# Reading a nanobody's interface with a thioredoxin family protein

The target, a thioredoxin family protein from the Bacteroidota/Chlorobiota group: MKNVAILGSGCSKCKVLEQRLQDLKAAHALDISVVKVTDLEQIISHGVMMTPGLVIDGQLKSVGTVPKDSQLLEWLKE

The starting nanobody: EVQLVESGGGLVQPGGSLRLSCTASGMIIGIYSEGWYRQAPGNQRELAATIYSDGSTYYADSVKGRFTISRDKNTVYLQMNSLKPEDTAVYYCHLALRLRDGSVRHYWGQGTQVTVSS

Backbone model:
Amino acid sequence: MKNVAILGSGCSKCKVLEQRLQDLKAAHALDISVVKVTDLEQIISHGVMMTPGLVIDGQLKSVGTVPKDSQLLEWLKE
Amino acid sequence: EVQLVESGGGLVQPGGSLRLSCTASGMIIGIYSEGWYRQAPGNQRELAATIYSDGSTYYADSVKGRFTISRDKNTVYLQMNSLKPEDTAVYYCHLALRLRDGSVRHYWGQGTQVTVSS
């Protein structure tokens, strides 16, 4: 099971990223856990200056963007 | 009800090419992804290629550079070039629909056999 964290405080891109991850999970039956981290100190501690931050298994993958479905799937299948 | 009909499988020599087709019929609303899975004897079904509604594509490492997924109207194609014996499998068309309630509905084709052998 991969642990996915969305670092953000409810921004529009944060919502889109969450929906995209849930869609991928459902479409491909992925064994992933998706959680949101909204605490500002935790977000900053990952070095994220622009939300959303995307963390997969403790590694920061993107900042400030909503990656395409294909890119997300590639990271989730590593 | 959505129905998927696959075609294009068969027997081919190593290095050869095949083009699989998957035609969808029925009421199709909310397409999220269209793709091809394959299952070799003794293995679990695996994702080979997917195309998403935004047009982006995913390929498994084992087929990257040799397979190309595309779509035209109600048909999804998998062009398979430089075929190898390890590509021998039953290939299944897959369709994921995102329904109005947010859930995802899955549809599968019946499978088409691809055999790569001398």

The site is mostly helical, comprising target Q19, R20, D23, L24 and A26 to H28 on one stretch and D69, S70, L73 and E74 on another, with K68 and K77 in loops. Numbering is sequential along each chain and follows no antibody scheme.

All structures and binding outcomes here are computed, and none is measured. Each variant is made from and compared with the working design, the best so far.

## A to S at position 96

Binder A96, in CDR3, rests against target A27. What does adding a hydroxyl do?

Result: Predicted binding hardly moves, so alanine stays. Serine only grazes A27, while binder S56 gains contacts with target K68 and S70.

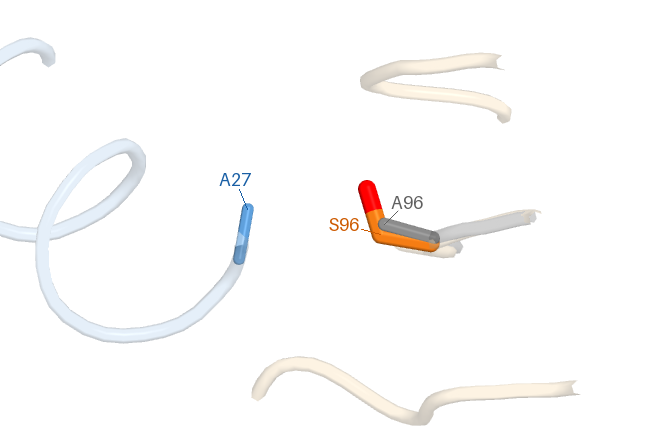
A to S at position 96 beside target A27, with the old side chain gray, the new one orange and target residues blue. Throughout, dashed lines are the polar contacts of just the one model drawn; the description keeps to bonds found in a majority of the models.

## Y to E at position 32

In CDR1, Y32 lies against target D23, L24, A27 and D69, hydrogen bonding to D69. Can glutamate take its place?

Result: The substitution is expected to hurt and is dropped. No reliable pose emerges, plausibly because an acid replaces a broad ring between two aspartates.

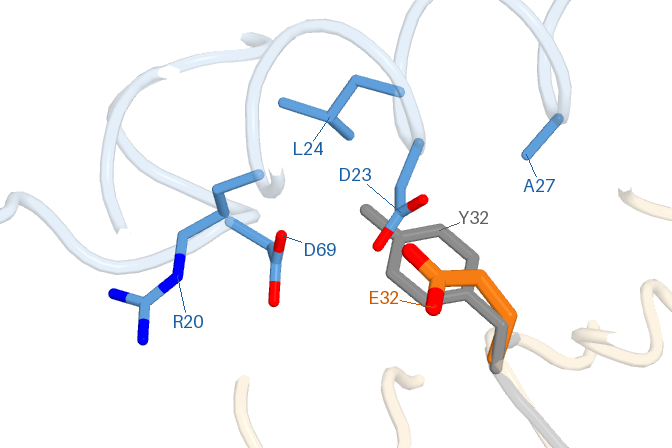
Y to E at position 32, with target D23, L24, A27 and D69.

## Y to S at position 52

Y52, in CDR2, covers target L24, D69 and S70 and hydrogen bonds to H28. Is a hydroxyl enough without the ring?

Result: Serine is predicted to weaken binding, so tyrosine remains. The complex becomes uncertain, and serine is probably too short to cover L24.

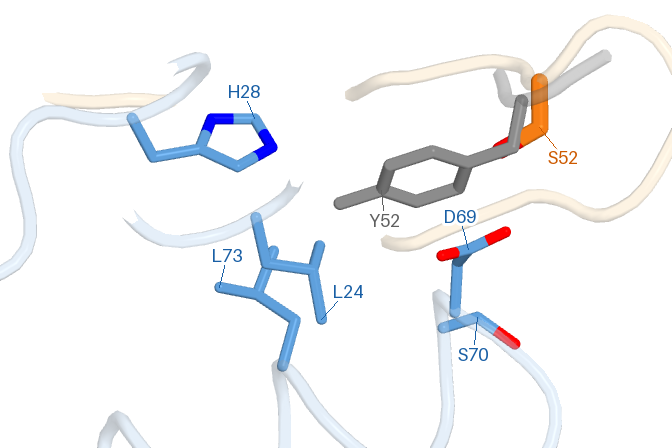
Y to S at position 52, with target L24, H28, D69 and S70.

## Y to K at position 32

Binder Y32 touches two target acids, D23 and D69. How does a positive charge fare here?

Result: Lysine is expected to hurt and is discarded, having no dependable pose. With both charges disfavored, the ring's packing seems to matter more than charge pairing.

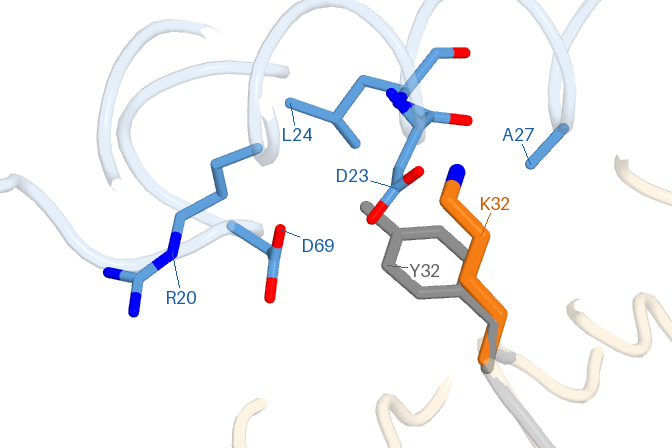
Y to K at position 32, with target D23, L24, A27 and D69.

## V to A at position 104

V104, in CDR3, meets target A26. What happens when it shrinks?

Result: Little change in binding is predicted, and valine stays. Alanine still reaches A26, suggesting that this contact needs little bulk.

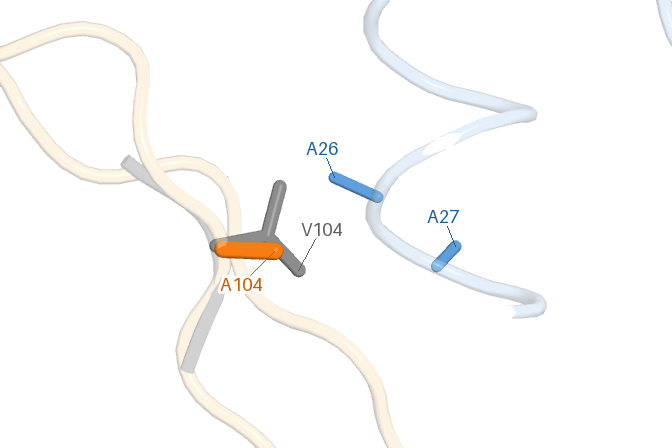
V to A at position 104, with target A26 and A27.

## S to E at position 33 and V to P at position 104

S33, in CDR1, brushes target A27, while V104 sits against A26. What do an acid and a proline do together?

Result: The pair is predicted to weaken binding and is set aside. The binder cannot be placed reliably. Glutamate may crowd the interface or proline may distort CDR3, but their effects cannot be separated.

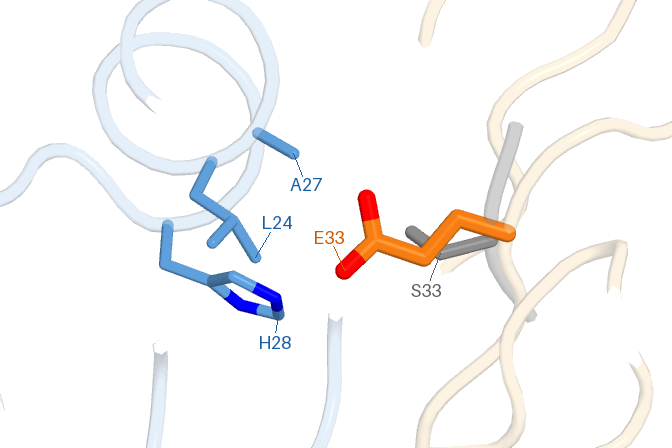
S to E at position 33, with target L24, A27 and H28.

## Y to F at position 58

Y58, in CDR2, lies on target L73 and E74. Does its hydroxyl matter?

Result: Binding is expected to stay about level, and the working design stands. Phenylalanine keeps both contacts and also reaches K77, so the hydroxyl appears dispensable.

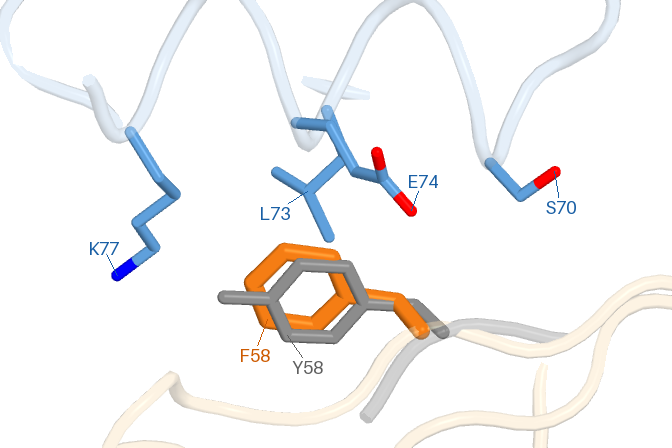
Y to F at position 58, with target L73, E74 and K77.

## D to I at position 54

Binder D54, in CDR2, sits near target D69, acid beside acid. What follows from making it nonpolar?

Result: Isoleucine is expected to hurt and is not kept. No trustworthy pose is found, which the contacts do not explain. Perhaps aspartate supports the CDR2 turn better than a branched side chain.

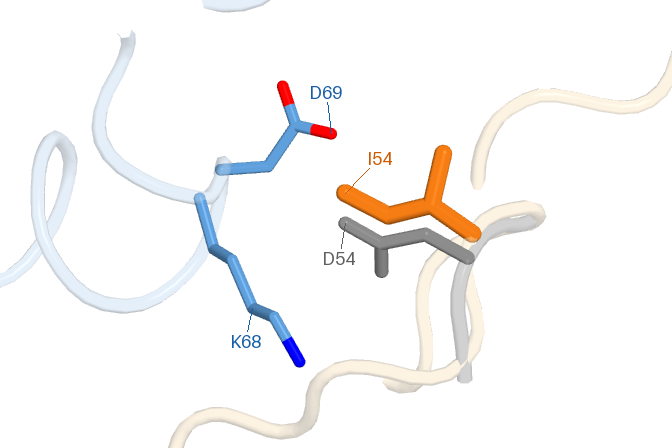
D to I at position 54, with target K68 and D69.

## H to N at position 106

H106, in CDR3, leans on target A27 and hydrogen bonds to the backbone of A26. How does a smaller polar group compare?

Result: Asparagine is predicted to strengthen binding greatly and enters the working design. The A26 bond persists, binder H94 gains one to the A27 backbone, and V104 now touches target D23 and A27. Removing the ring may let CDR3 settle closer to the helix.

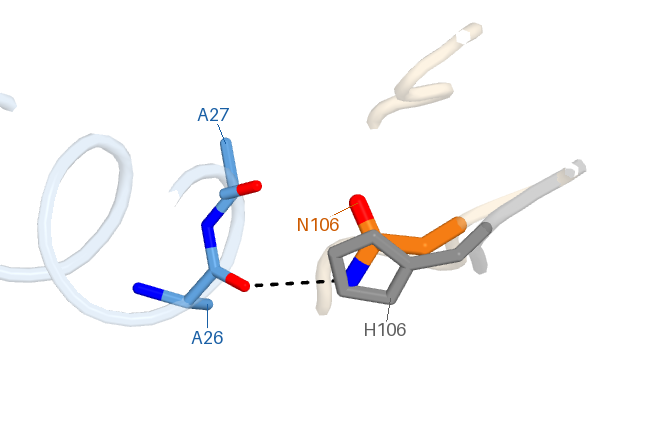
H to N at position 106, with target A26 and A27.

## Y to R at position 52 and G to D at position 102

Y52 spans target L24, H28, D69 and S70, while G102, in CDR3, skims Q19 and D23. What do two new charges bring?

Result: Together they are expected to hurt badly, and both are dropped. The pose is unresolved. Arginine may suit L24 poorly, or the new aspartate may repel D23; either could be responsible.

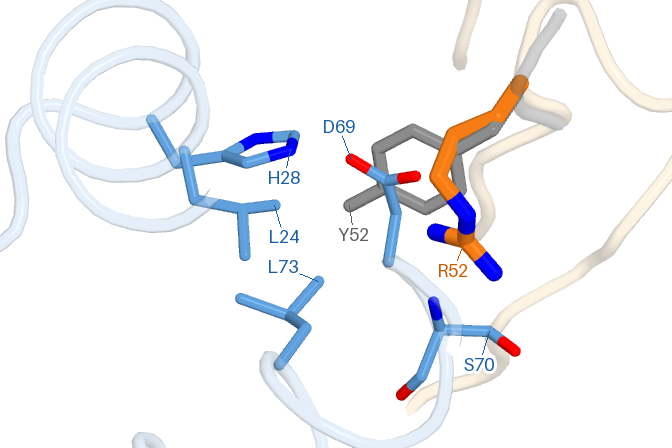
Y to R at position 52, with target L24, H28, D69 and S70.

## S to Y at position 56

S56, in CDR2, hydrogen bonds to target S70. What does a large aromatic do here?

Result: Tyrosine is predicted to weaken binding, so serine remains. The nanobody docks differently, with Y56 against target M49, suggesting that the original arrangement lacks room for a ring.

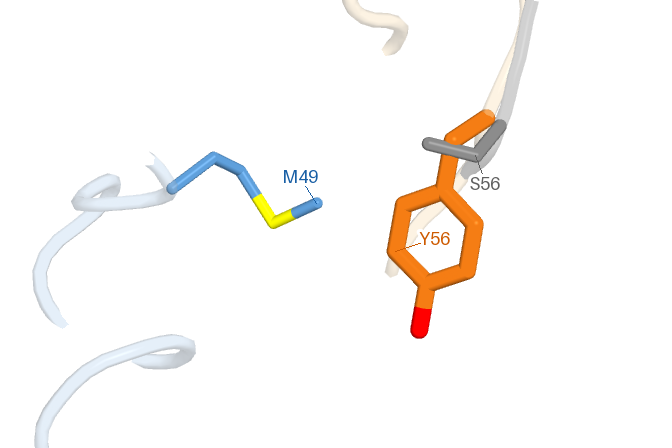
S to Y at position 56, with target M49.

## Y to H at position 52

Y52 offers a ring to target L24 and a hydrogen bond to H28. Can histidine do both jobs?

Result: Predicted binding weakens sharply, and histidine is rejected. No convincing pose forms; a smaller, more polar ring is probably a poor cover for leucine.

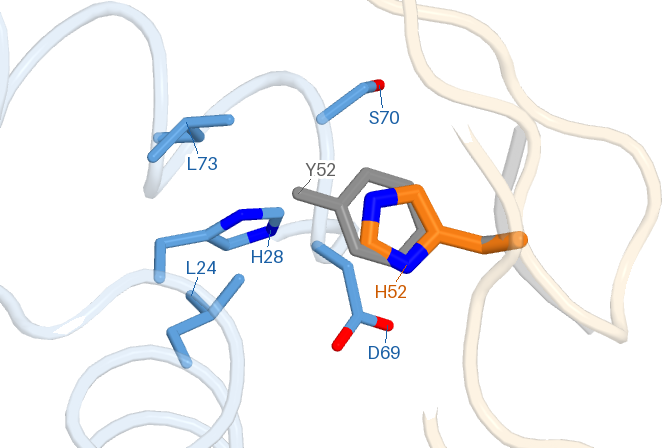
Y to H at position 52, with target L24, H28, D69 and S70.

## Y to R at position 58

In the working design, Y58 contacts target L73, E74 and K77. How does arginine suit that mixed surface?

Result: It is expected to hurt considerably and is abandoned. The binder moves, bringing R58 against target I44. A charge beside L73 and K77 may cost more than pairing with E74 could repay.

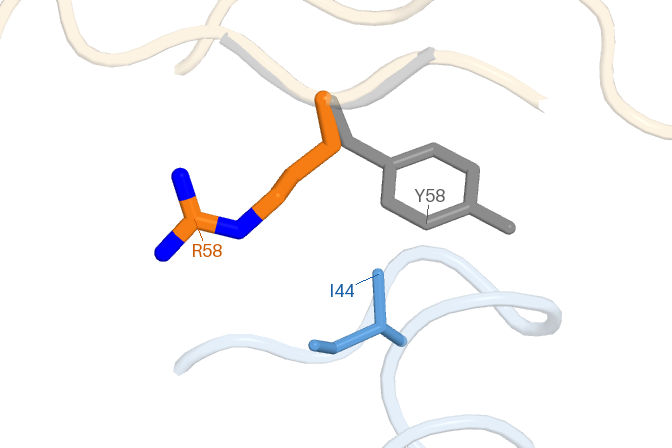
Y to R at position 58, with target I44.

## Y to G at position 32

Y32 now contacts target D23, A27 and D69, still hydrogen bonding to D69. What if the side chain goes altogether?

Result: Glycine is predicted to weaken binding severely, and tyrosine stays. The placement is again uncertain, consistent with the ring bridging the site's two stretches.

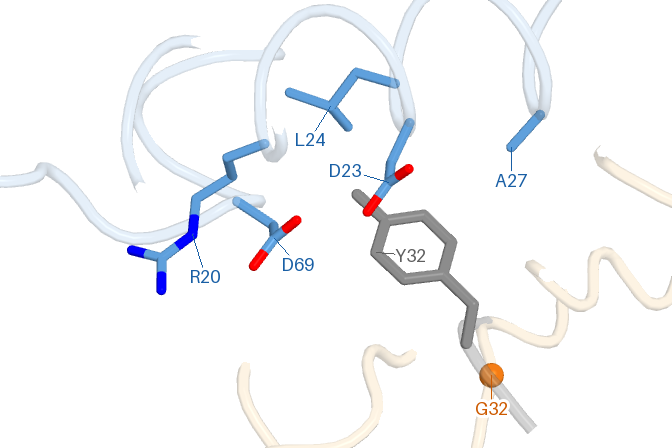
Y to G at position 32, with target D23, A27 and D69.

## Y to F at position 52 and Y to V at position 58

Y52 covers target L24, D69 and S70 and bonds to H28; Y58 covers L73, E74 and K77. What happens when both become nonpolar?

Result: The pair is expected to help and joins the working design. F52 loses the H28 bond but adds L73, and V58 adds S70. Binder S33 now bonds to H28, Y32 regains L24, and framework D61 forms a salt bridge with target K77. The apparent repulsion between binder D54 and target D69 also disappears. Better packing around the leucines is a plausible reason, though neither substitution earns the credit alone.

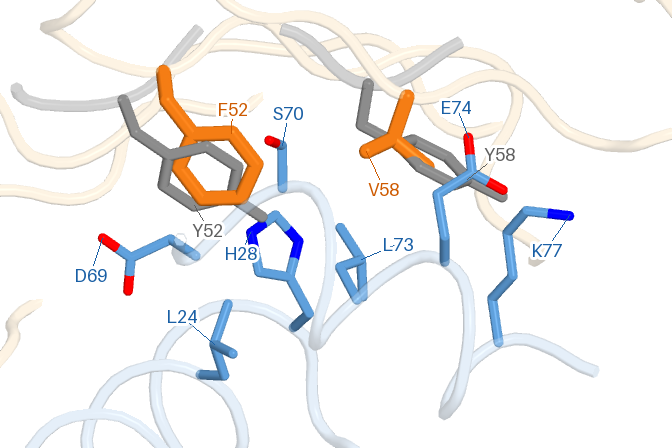
Y to F at position 52 and Y to V at position 58, with target L24, H28, S70, L73 and K77.

## V to K at position 58

V58 nestles against target S70, L73, E74 and K77. What does lysine offer here?

Result: A large loss in binding is predicted, so valine is retained. There is no credible pose. As with arginine, positive charge seems ill suited to L73 and K77.

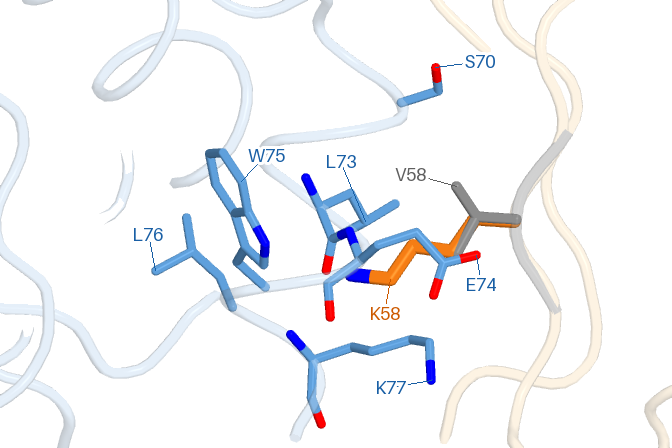
V to K at position 58, with target S70, L73, E74 and K77.

## S to G at position 56

Binder S56 still hydrogen bonds to target S70. What does removing its side chain do?

Result: Glycine is predicted to strengthen binding and is carried forward. It only grazes S70, binder V58 loses target E74, and binder D61 approaches that same acid. These contacts do not explain the gain; glycine may ease the CDR2 turn.

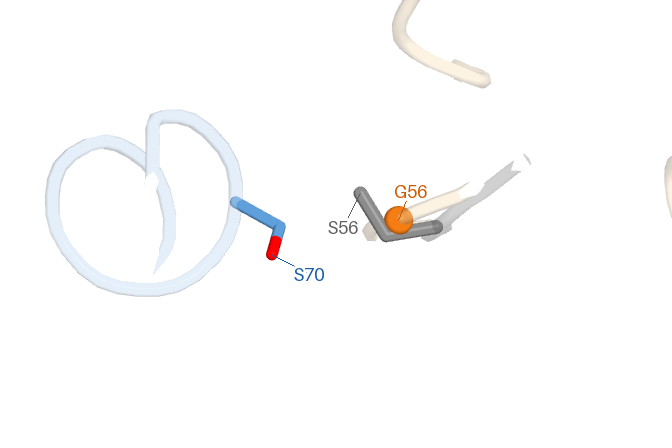
S to G at position 56, with target S70.

## V to I at position 58 and N to I at position 106

V58 touches target S70, L73 and K77, while N106 touches A27 and bonds to the A26 backbone. How do two isoleucines compare?

Result: They are expected to hurt substantially, and neither is adopted. I58 adds E74, but I106 cannot make the backbone bond, and binder A96 loses A27. Position 106 is the likelier cause, although this variant does not isolate it.

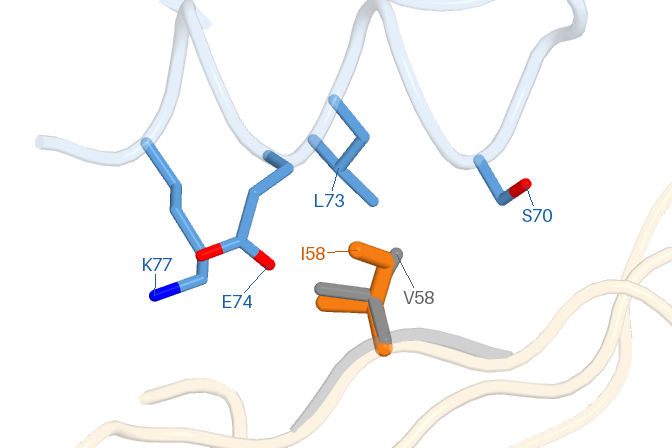
V to I at position 58, with target S70, L73, E74 and K77.

## N to S at position 106

N106 holds the backbone of target A26 and rests on A27. Can serine play that part?

Result: Predicted binding is roughly unchanged, and asparagine stays. Serine bonds to the A27 backbone instead, while binder V104 loses A26. A small hydrogen-bonding side chain appears sufficient.

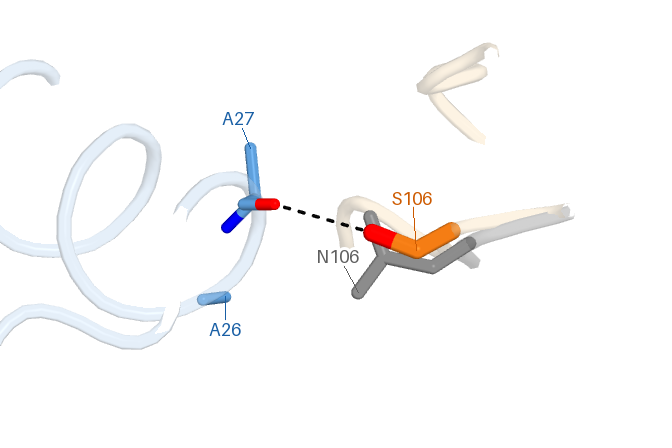
N to S at position 106, with target A26 and A27.

## The final design

The best design overall carries Y to F at position 52, S to G at position 56, Y to V at position 58 and H to N at position 106. Its interface is modelled with confidence, and it is predicted to bind far better than the starting nanobody.

Its sequence: EVQLVESGGGLVQPGGSLRLSCTASGMIIGIYSEGWYRQAPGNQRELAATIFSDGGTVYADSVKGRFTISRDKNTVYLQMNSLKPEDTAVYYCHLALRLRDGSVRNYWGQGTQVTVSS

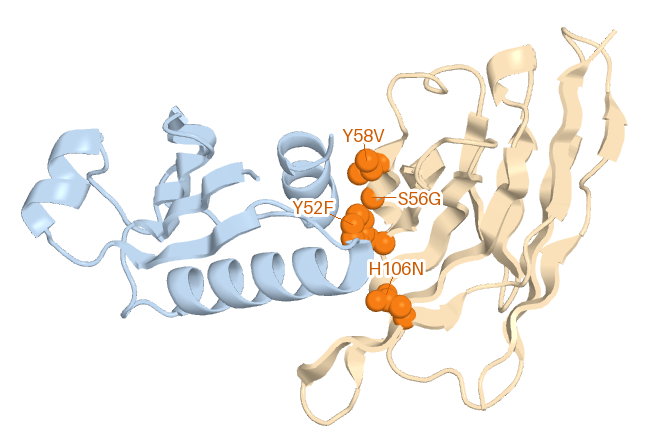
The final complex, with the target pale blue, the binder pale orange and side chains that differ from the start as orange spheres.

## What this target wants

The predictions favor rings at the center of the interface: binder Y32 across target D23, L24, A27 and D69, and a large, hydrophobic aromatic at position 52 over L24. They favor an uncharged packing residue at position 58 against L73, with the F52 and V58 pairing preferred.

Nearby, they favor compact residues: glycine at position 56, and asparagine or serine at position 106 to bond with the target backbone at A26 or A27. Around this core, binder S33 and Y37 hydrogen bond to target H28, while binder R98, K64 and D61 form modelled salt bridges with target D23, E74 and K77, respectively.

The predictions disfavor charge or glycine at position 32, smaller polar residues at 52, isoleucine at 54, bulk at 56 and positive charge at 58. Despite the site's many acids, shape and packing appear to count for more than added charge.